Tuning a minibinder against a bacterial NTP transferase domain

The target, a bacterial NTP transferase domain-containing protein: MKAIILAAGKGSRLGEYTKGNPKCLLRLGNETVLEREIRLLQEAGISRRDIYVVGGYKHEMLENIAPNMIVNMEYDKKDNSYSLGLALQTVYDDDVLILDADLCFDRELLEEIIDYPQKNVLLSKVSNDLEESTGIVTSEDGMVQAIGKKYQNTGFVYISIFKVGRETILSFRDALLSERSEKTWYPLAITEICKDYKFFNLTTKKRWHEIDFVEDYLETIELFQLGEKR

The starting minibinder, 82 residues long: VRRYRVEPAQDLPDDEDFDWDGELIVDDDLEEDDEGLPVVMVDLNGNERPFRALVLLEVKGQQYVLLQAPDGAMYPFRSEEL

Co-folded model of the target and the binder:
């Protein structure tokens, strides 16, 4: 299995506070967010040489951390659908695990999705509490029908980690690079290919947090017990 | 110059050359640019390290500063103006 970490985004609300520096360079104890994600992938059994980082804005700052770098030079015009599609031009000969570069989680969370028997899997939590969350619409048998921010109160919140089986990659890549999708967030392409490929919704109860703004960062430090202990 | 007492907002590994508790020294003559404000942290032993202060903010009544080291890593510190 290979892994892709998406780090090409120019900014979010936290981008104002970081002066545009990549959020994945925020420290979580003795390592950056990016270093932690790479370490946990390795501990979950993915070799360092099989880990790819897609950089964009200020990608040069990531060069000493990233095992393999892919650069989206169009980060100002094309969104993370294009970033991921670009990476799948190189990473296409194995199953692939895909995650955003602004996450903090336990190794056990990665093991759950990596070891899951199905090849096309979205990772989620059971929740309806967040207004701007990304919802997963599922059938009664747990098959993914759609994913996106427009799907509210579905009972499932996507947590920015998924895997795609080798046999699905070419069709997924084509959807990501299409004129419809290339300027969008990649869930649009997932919804498109769910018409032809079975995707499963896997829920987790393991620790997870995203870092979108400063309060999220401080909450992450508390949740993962990275605060000063006196 | 302005001075801030700072301490890490997270457990950081011991550094043989620097303690993470100390004072942040802000030169009133320096101006913030698009990459932040150049500042110097002085630890309790008098060792100095350069940082860029990216933002000073308050969350739940506690002041924080986000400092960027020369290698690009960003660190949250609790802060108090002296």
């Amino acid at each position: 299995m290979k892994a892709i970490i998406l780090a090409a985004g120019k900014g979010s609300r936290l981008g104002e506070y970081t002066k545009g520096n990549p959020k994945c360079l925020l420290r979580l104890g003795n390592e950056t967010v990016l270093e932690r994600e790479i370490r946990l992938l390795q501990e979950a059994g993915i070799s360092r040489r099989d880990i790819y980082v897609v950089g964009g804005y200020k990608h040069e700052m990531l060069e000493n951390i990233a095992p393999n770098m892919i650069v989206n030079m169009e980060y100002d015009k094309k969104d993370n659908s294009y970033s991921l599609g670009l990476a799948l031009q190189t990473v296409y000969d194995d199953d692939v695990l895909i995650l955003d570069a602004d996450l903090c989680f336990d190794r056990e969370l990665l093991e759950e999705i990596i070891d899951y028997p199905q090849k096309n899997v979205l990772l989620s939590k059971v929740s309806n509490d967040l207004e701007e969350s990304t919802g997963i619409v599922t059938s009664e048998d747990g098959m993914v029908q759609a994913i996106g921010k427009k799907y509210q109160n579905t009972g499932f919140v996507y947590i920015s980690i998924f895997k795609v089986g080798r046999e699905t990659i070419l069709s997924f890549r084509d959807a990501l690079l299409s004129e419809r999708s290339e300027k969008t967030w990649y869930p649009l392409a997932i919804t498109e290919i769910c018409k032809d490929y079975k995707f499963f919704n896997l829920t987790t109860k393991k620790r997870w947090h995203e870092i979108d703004f400063v309060e999220d960062y401080l909450e992450t430090i508390e949740l993962f017990q990275l605060g000063e202990k006196r | 110059v302005r001075r801030y007492r700072v301490e890490p907002a997270q457990d950081l590994p011991d550094d043989e050359d620097f303690d993470w508790d100390g004072e942040l020294i802000v030169d009133d003559d320096l101006e913030e640019d698009d990459e932040g404000l150049p500042v110097v942290m002085v630890d309790l032993n008098g060792n100095e390290r350069p940082f860029r202060a990216l933002v000073l903010l308050e969350v739940k009544g506690q002041q924080y500063v986000l400092l960027q080291a020369p290698d690009g890593a960003m660190y949250p510190f609790r802060s108090e103006e002296l």

The site spans target helices and loops, chiefly residues 17 to 30 and 213 to 229. Binder M74 forms backbone hydrogen bonds with target L25 and R27, while neighboring binder strands cover target Y17, T18, V214 and L218. A binder loop carrying Q10 and D11 reaches target I221 and L226.

All structures and binding outcomes here are computed, not measured, and could be mistaken. Each design mutates the current lead, initially the starting binder.

Does Q10M/M74R give better predicted affinity than the starting binder has? Result: No, poorer. The model cannot place this binder reliably. Loop residue Q10 loses the amide that bonded to the target backbone at R27 and G29, and strand position 74 gains a charge beside target L25 and L26. Either could be responsible.

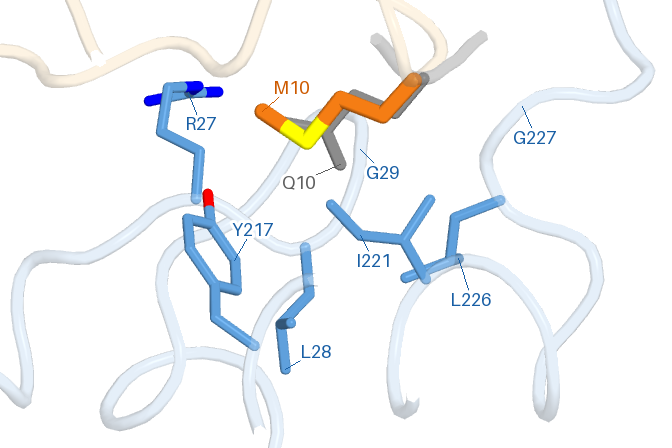
Q10M near target R27, L28 and I221, with the old side chain gray, the new one orange and target residues blue. Throughout, dashed lines are the polar contacts of just the one model drawn; the text follows the consensus of the predictions, so the two can differ.

Is the K60R variant predicted to be the better binder? Result: No, comparable. This loop lysine has no consistent target contact, and arginine keeps the charge while only grazing target E222. The starting binder stays the lead.

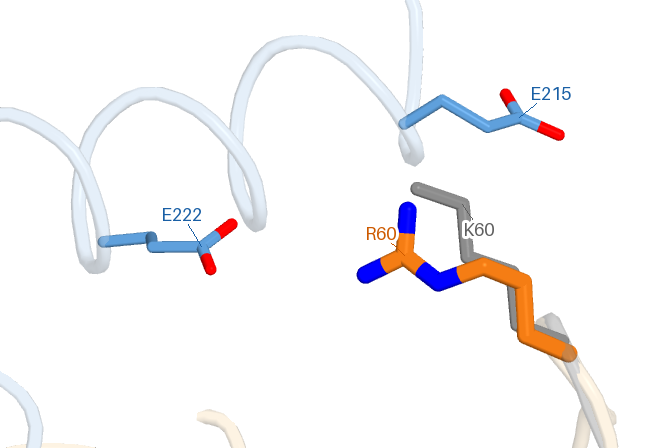
K60R with target E215 and E222.

Is any binding benefit expected from K60N/Y75P? Result: None, it is a large predicted liability, and no dependable pose emerges. Binder K60 has little contact to lose, but Y75 lies against target R27. Proline could distort that strand, though the two mutations are not separated.

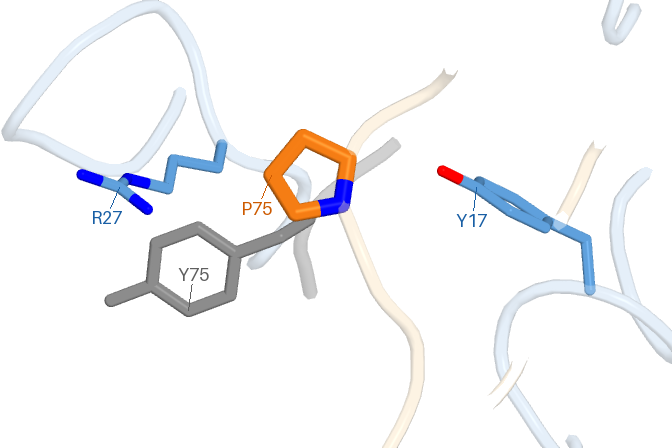
Y75P with target Y17 and R27.

If P76V were made, would predicted binding suffer? Result: No, it would improve, and this becomes the current lead. Both side chains touch target Y217, but valine generally suits a strand better than proline, which may explain the gain. Binder Q10 also shifts, trading its hydrogen bonds to target R27 and G29 for one to Y217.

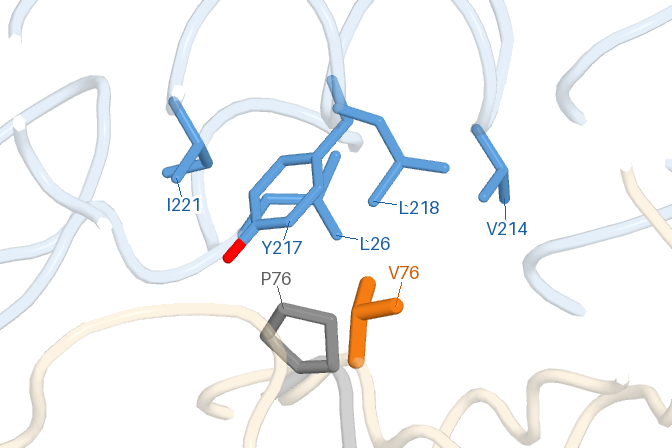
P76V with target L26, V214 and Y217.

Does G72A raise predicted affinity above the current lead's? Result: No, it is about equal. The strand glycine only brushes target L25 and M61. Alanine's methyl group settles against M61, apparently too small an addition to matter.

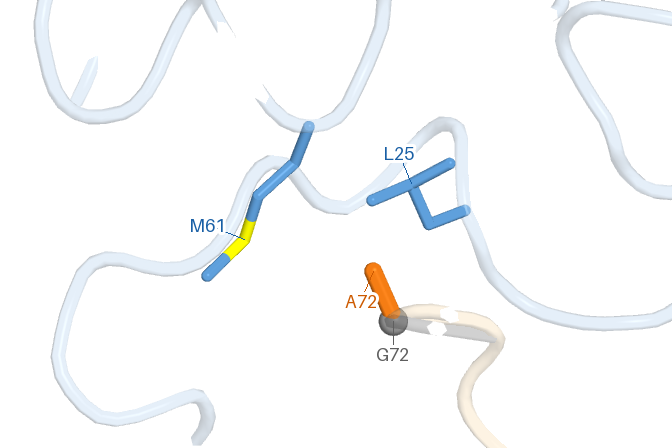
G72A with target L25 and M61.

Is L54M predicted to make a better binder? Result: No, a far worse one. Both residues meet target T18 and K19 from the same strand, so the contacts do not readily explain the drop. Elsewhere, binder Q10 regains its earlier bonds, while binder L12 and M74 lose touch with target G29 and K23 respectively.

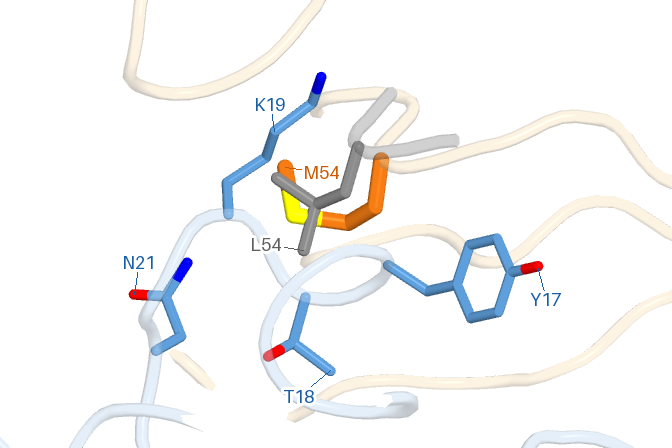
L54M with target T18 and K19.

Does A73L/M74L bring any binding benefit? Result: Yes, a predicted benefit, and both mutations join the lead. Binder L73 offers target R27 more nonpolar surface than alanine did. Binder L74 keeps the backbone bonds and stays against target N21, L25 and L26, though it leaves T18 and K23. A snugger fit is plausible, but neither mutation can be credited alone.

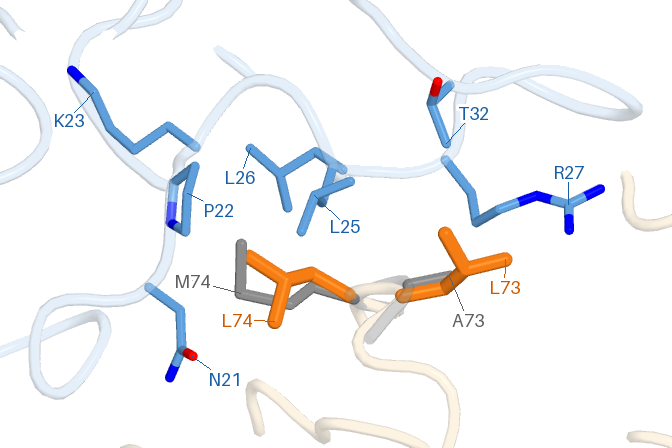
A73L/M74L with target N21, L25, L26 and R27.

Would modelled binding suffer with Y75Q? Result: No, it would hold steady. Glutamine rests against target R27 as tyrosine does, suggesting this strand position needs no aromatic ring. Binder D11 adds a backbone bond to target G29 without a net gain, and the lead keeps Y75.

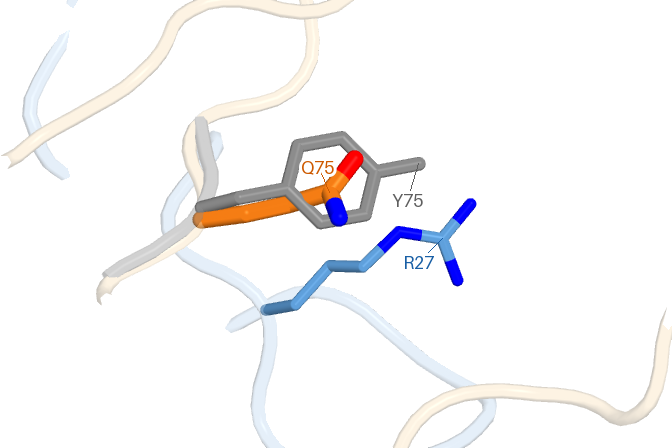
Y75Q with target R27.

Does Q10R give better predicted affinity than the current lead? Result: No, far poorer. Arginine gives up glutamine's hydrogen bond to target Y217, stays against I221, and reaches L226 and G227. It bonds to the L226 backbone, while binder D11 loses its own bond there. The long, charged side chain may disturb how this loop sits.

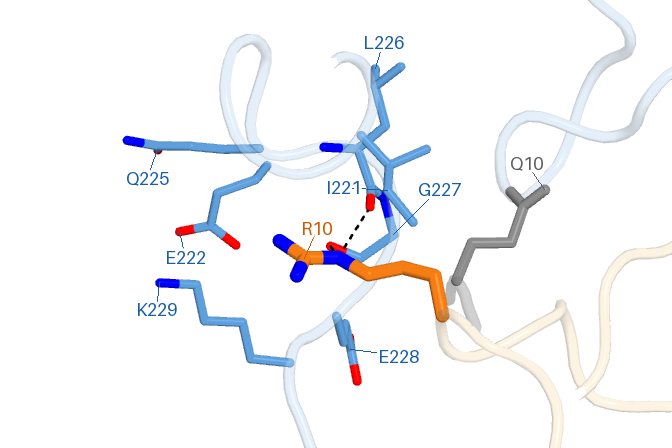
Q10R with target I221, L226 and G227.

Is V55A/L66M predicted to be the better binder? Result: No, comparable, so neither mutation is kept. On the binder's strands, the smaller A55 retains target Y17 but loses F213, and M66 touches target L26 in place of T18. Binder L57 and L74 pick up target Y17 and T18, perhaps compensating.

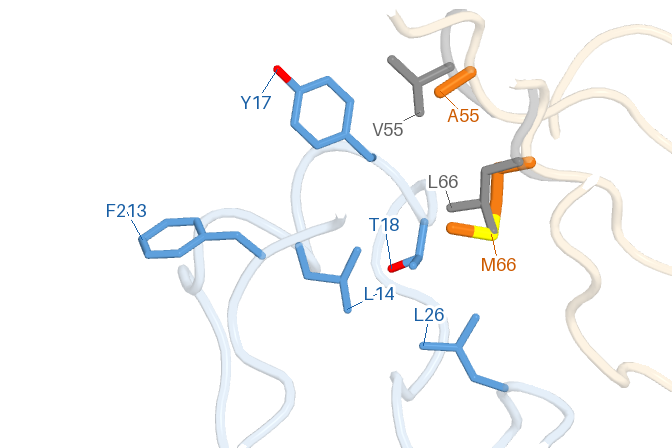
V55A/L66M with target Y17, T18, L26 and F213.

Is there any predicted benefit from D34L? Result: None, it is a liability. The loop aspartate only skims target K19, and leucine finds no lasting partner. Two nearby salt bridges disappear, binder E32 to target K19 and binder E35 to target K58. The aspartate may help position this acidic loop.

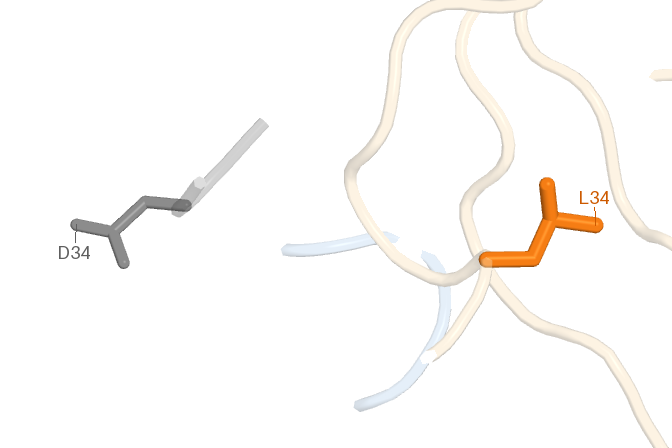
D34L, with the old binder laid onto the new pose and no target residue close enough to draw.

If Q68H were made, would predicted binding suffer? Result: Yes, it would. This strand glutamine hydrogen-bonds to target N21, whereas histidine merely leans against it. The stiffer ring probably cannot reproduce the amide's geometry.

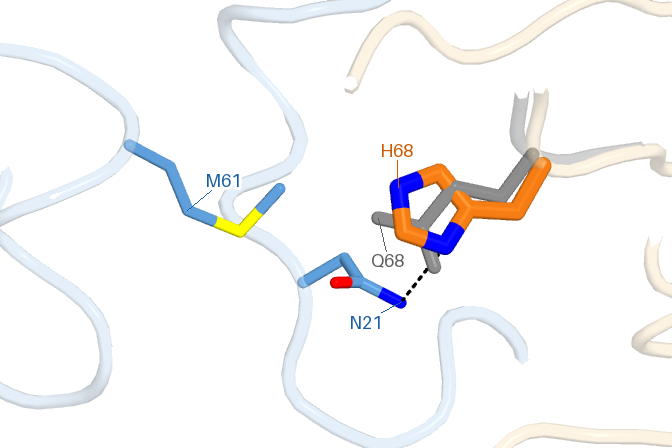
Q68H with target N21 and M61.

Does L54V/L73Y improve predicted affinity? Result: No, it is far poorer. Binder V54 still meets target T18 and K19. Binder Y73 spreads beyond target R27 to L25, T32 and I65, while binder L74 loses its packing against target N21 and L25. The ring may displace its neighbor, but the shorter residue at 54 could also be the cause.

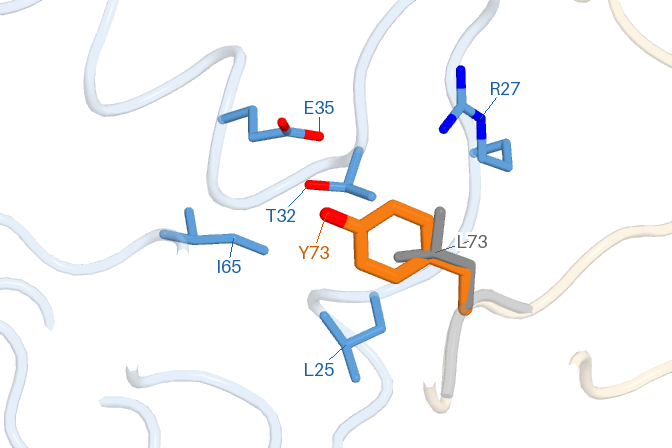
L73Y with target L25, R27, T32 and I65.

Is the Q10V variant predicted to bind better? Result: Yes, and it becomes the current lead. Valine gives up the hydrogen bond to target Y217 and nestles against L28 and I221, which seem to suit a compact nonpolar group. Along the same loop, binder D11 gains contact with target K229, and binder L12 with target G29.

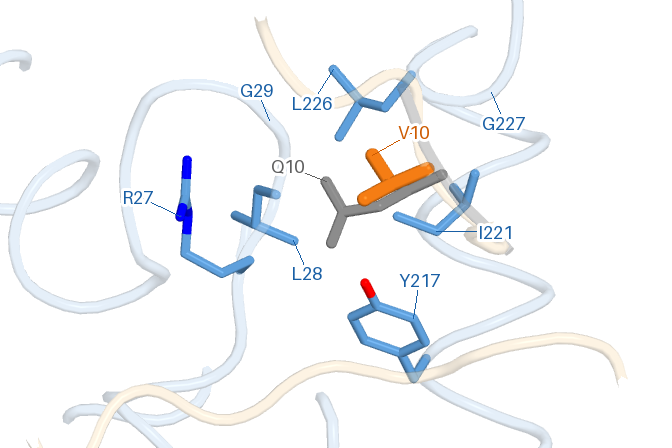
Q10V with target L28, Y217 and I221.

Any binding benefit from A9R/L66Y? Result: None, it is a major predicted liability. Binder position 9 remains a loop residue with only glancing contacts around target I221. Binder Y66 leaves target T18 and hydrogen-bonds to the V214 backbone, while binder D11 loses its bond to target L226. Either bulky substitution might shift the fit.

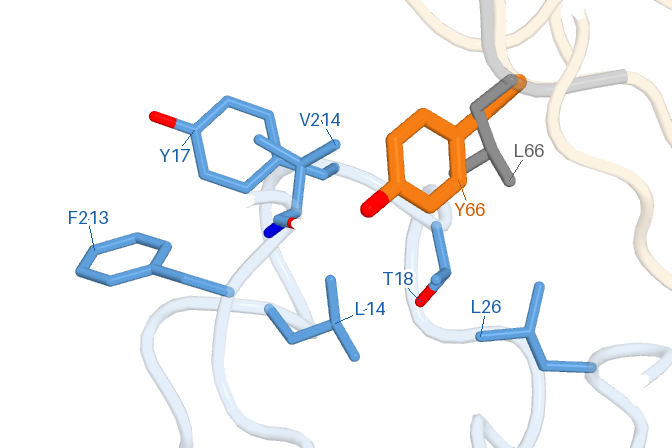
L66Y with target T18, L26 and V214.

Would L12D hurt modelled binding? Result: Yes, severely. The loop leucine lies against target R27 and G29, and aspartate replaces that packing with a salt bridge to R27. Binder D11 loses its hold on target L226 and E228, and binder P13 leaves target N30. The charge pair appears to be poor compensation for an unseated loop.

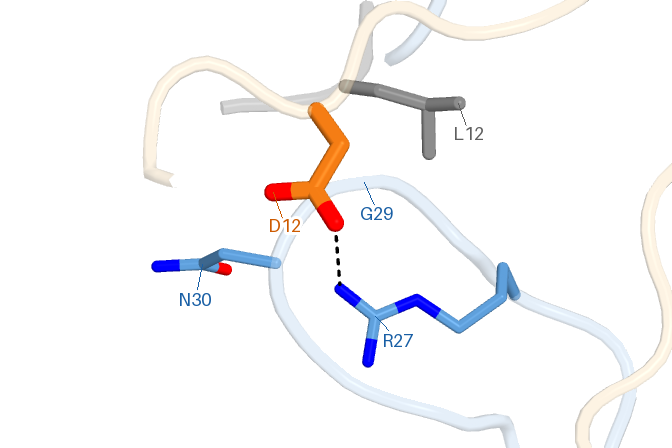
L12D with target R27, G29 and N30.

Does L73I give better predicted affinity than the current lead? Result: No, about equal, so leucine stays. Isoleucine keeps the contact with target R27 and adds T32. Similar size and chemistry probably make the two interchangeable on this strand.

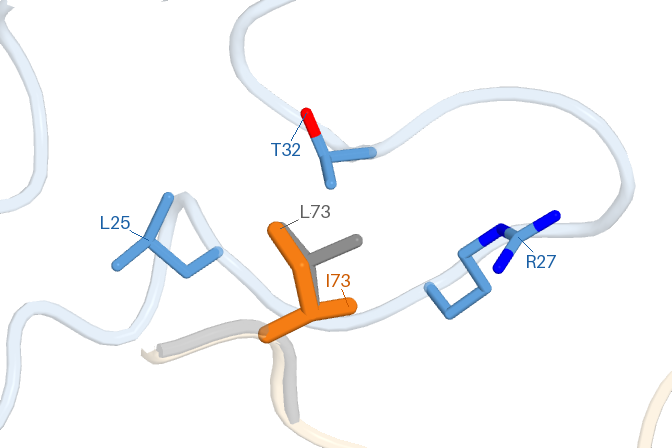
L73I with target R27 and T32.

The best design overall carries Q10V/A73L/M74L/P76V. It is predicted to bind far better than the starting binder, with a confidently modelled interface.

Its sequence: VRRYRVEPAVDLPDDEDFDWDGELIVDDDLEEDDEGLPVVMVDLNGNERPFRALVLLEVKGQQYVLLQAPDGLLYVFRSEEL

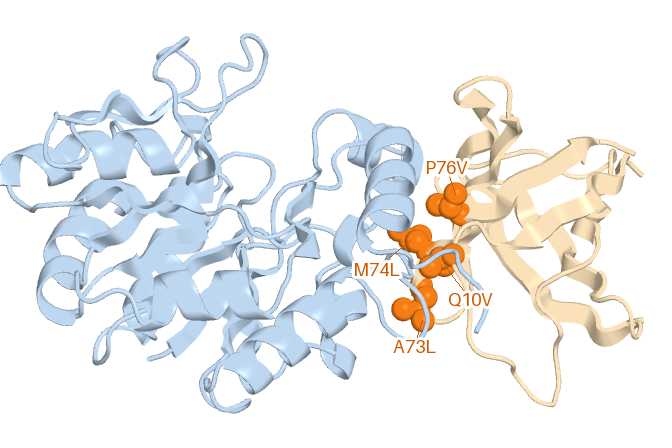
The whole final complex, with the target pale blue, the binder pale orange and side chains that differ from the start as orange spheres.

So what does this target want? The predictions favor a binder strand that pairs with the backbone of target L25 and R27 and carries nonpolar side chains: leucine or isoleucine at 73, leucine at 74 and valine at 76 against target Y217. Position 75 accepts tyrosine or glutamine. Binder L54, V55, L57, V59, Y64 and L66 cover the neighboring helical surface.

In the binder's first loop, the predictions favor valine at 10 against target L28 and I221, and leucine at 12 beside target R27 and G29. Every design that loses the backbone bond from binder D11 to target L226 fares far worse. Polar features worth keeping are binder Q68, paired with target N21, and the acidic loop of E32, D34 and E35 near target K19 and K58.

The models argue against arginine at binder position 10, aspartate at 12, leucine at 34, methionine at 54 and histidine at 68. Arginine at 9 or 74, methionine at 10, valine at 54, asparagine at 60, tyrosine at 66 or 73 and proline at 75 appear only in unfavorable pairs, so their individual effects remain uncertain. A new hydrogen bond or salt bridge is no assurance of better predicted binding here, especially when existing contacts are lost with it.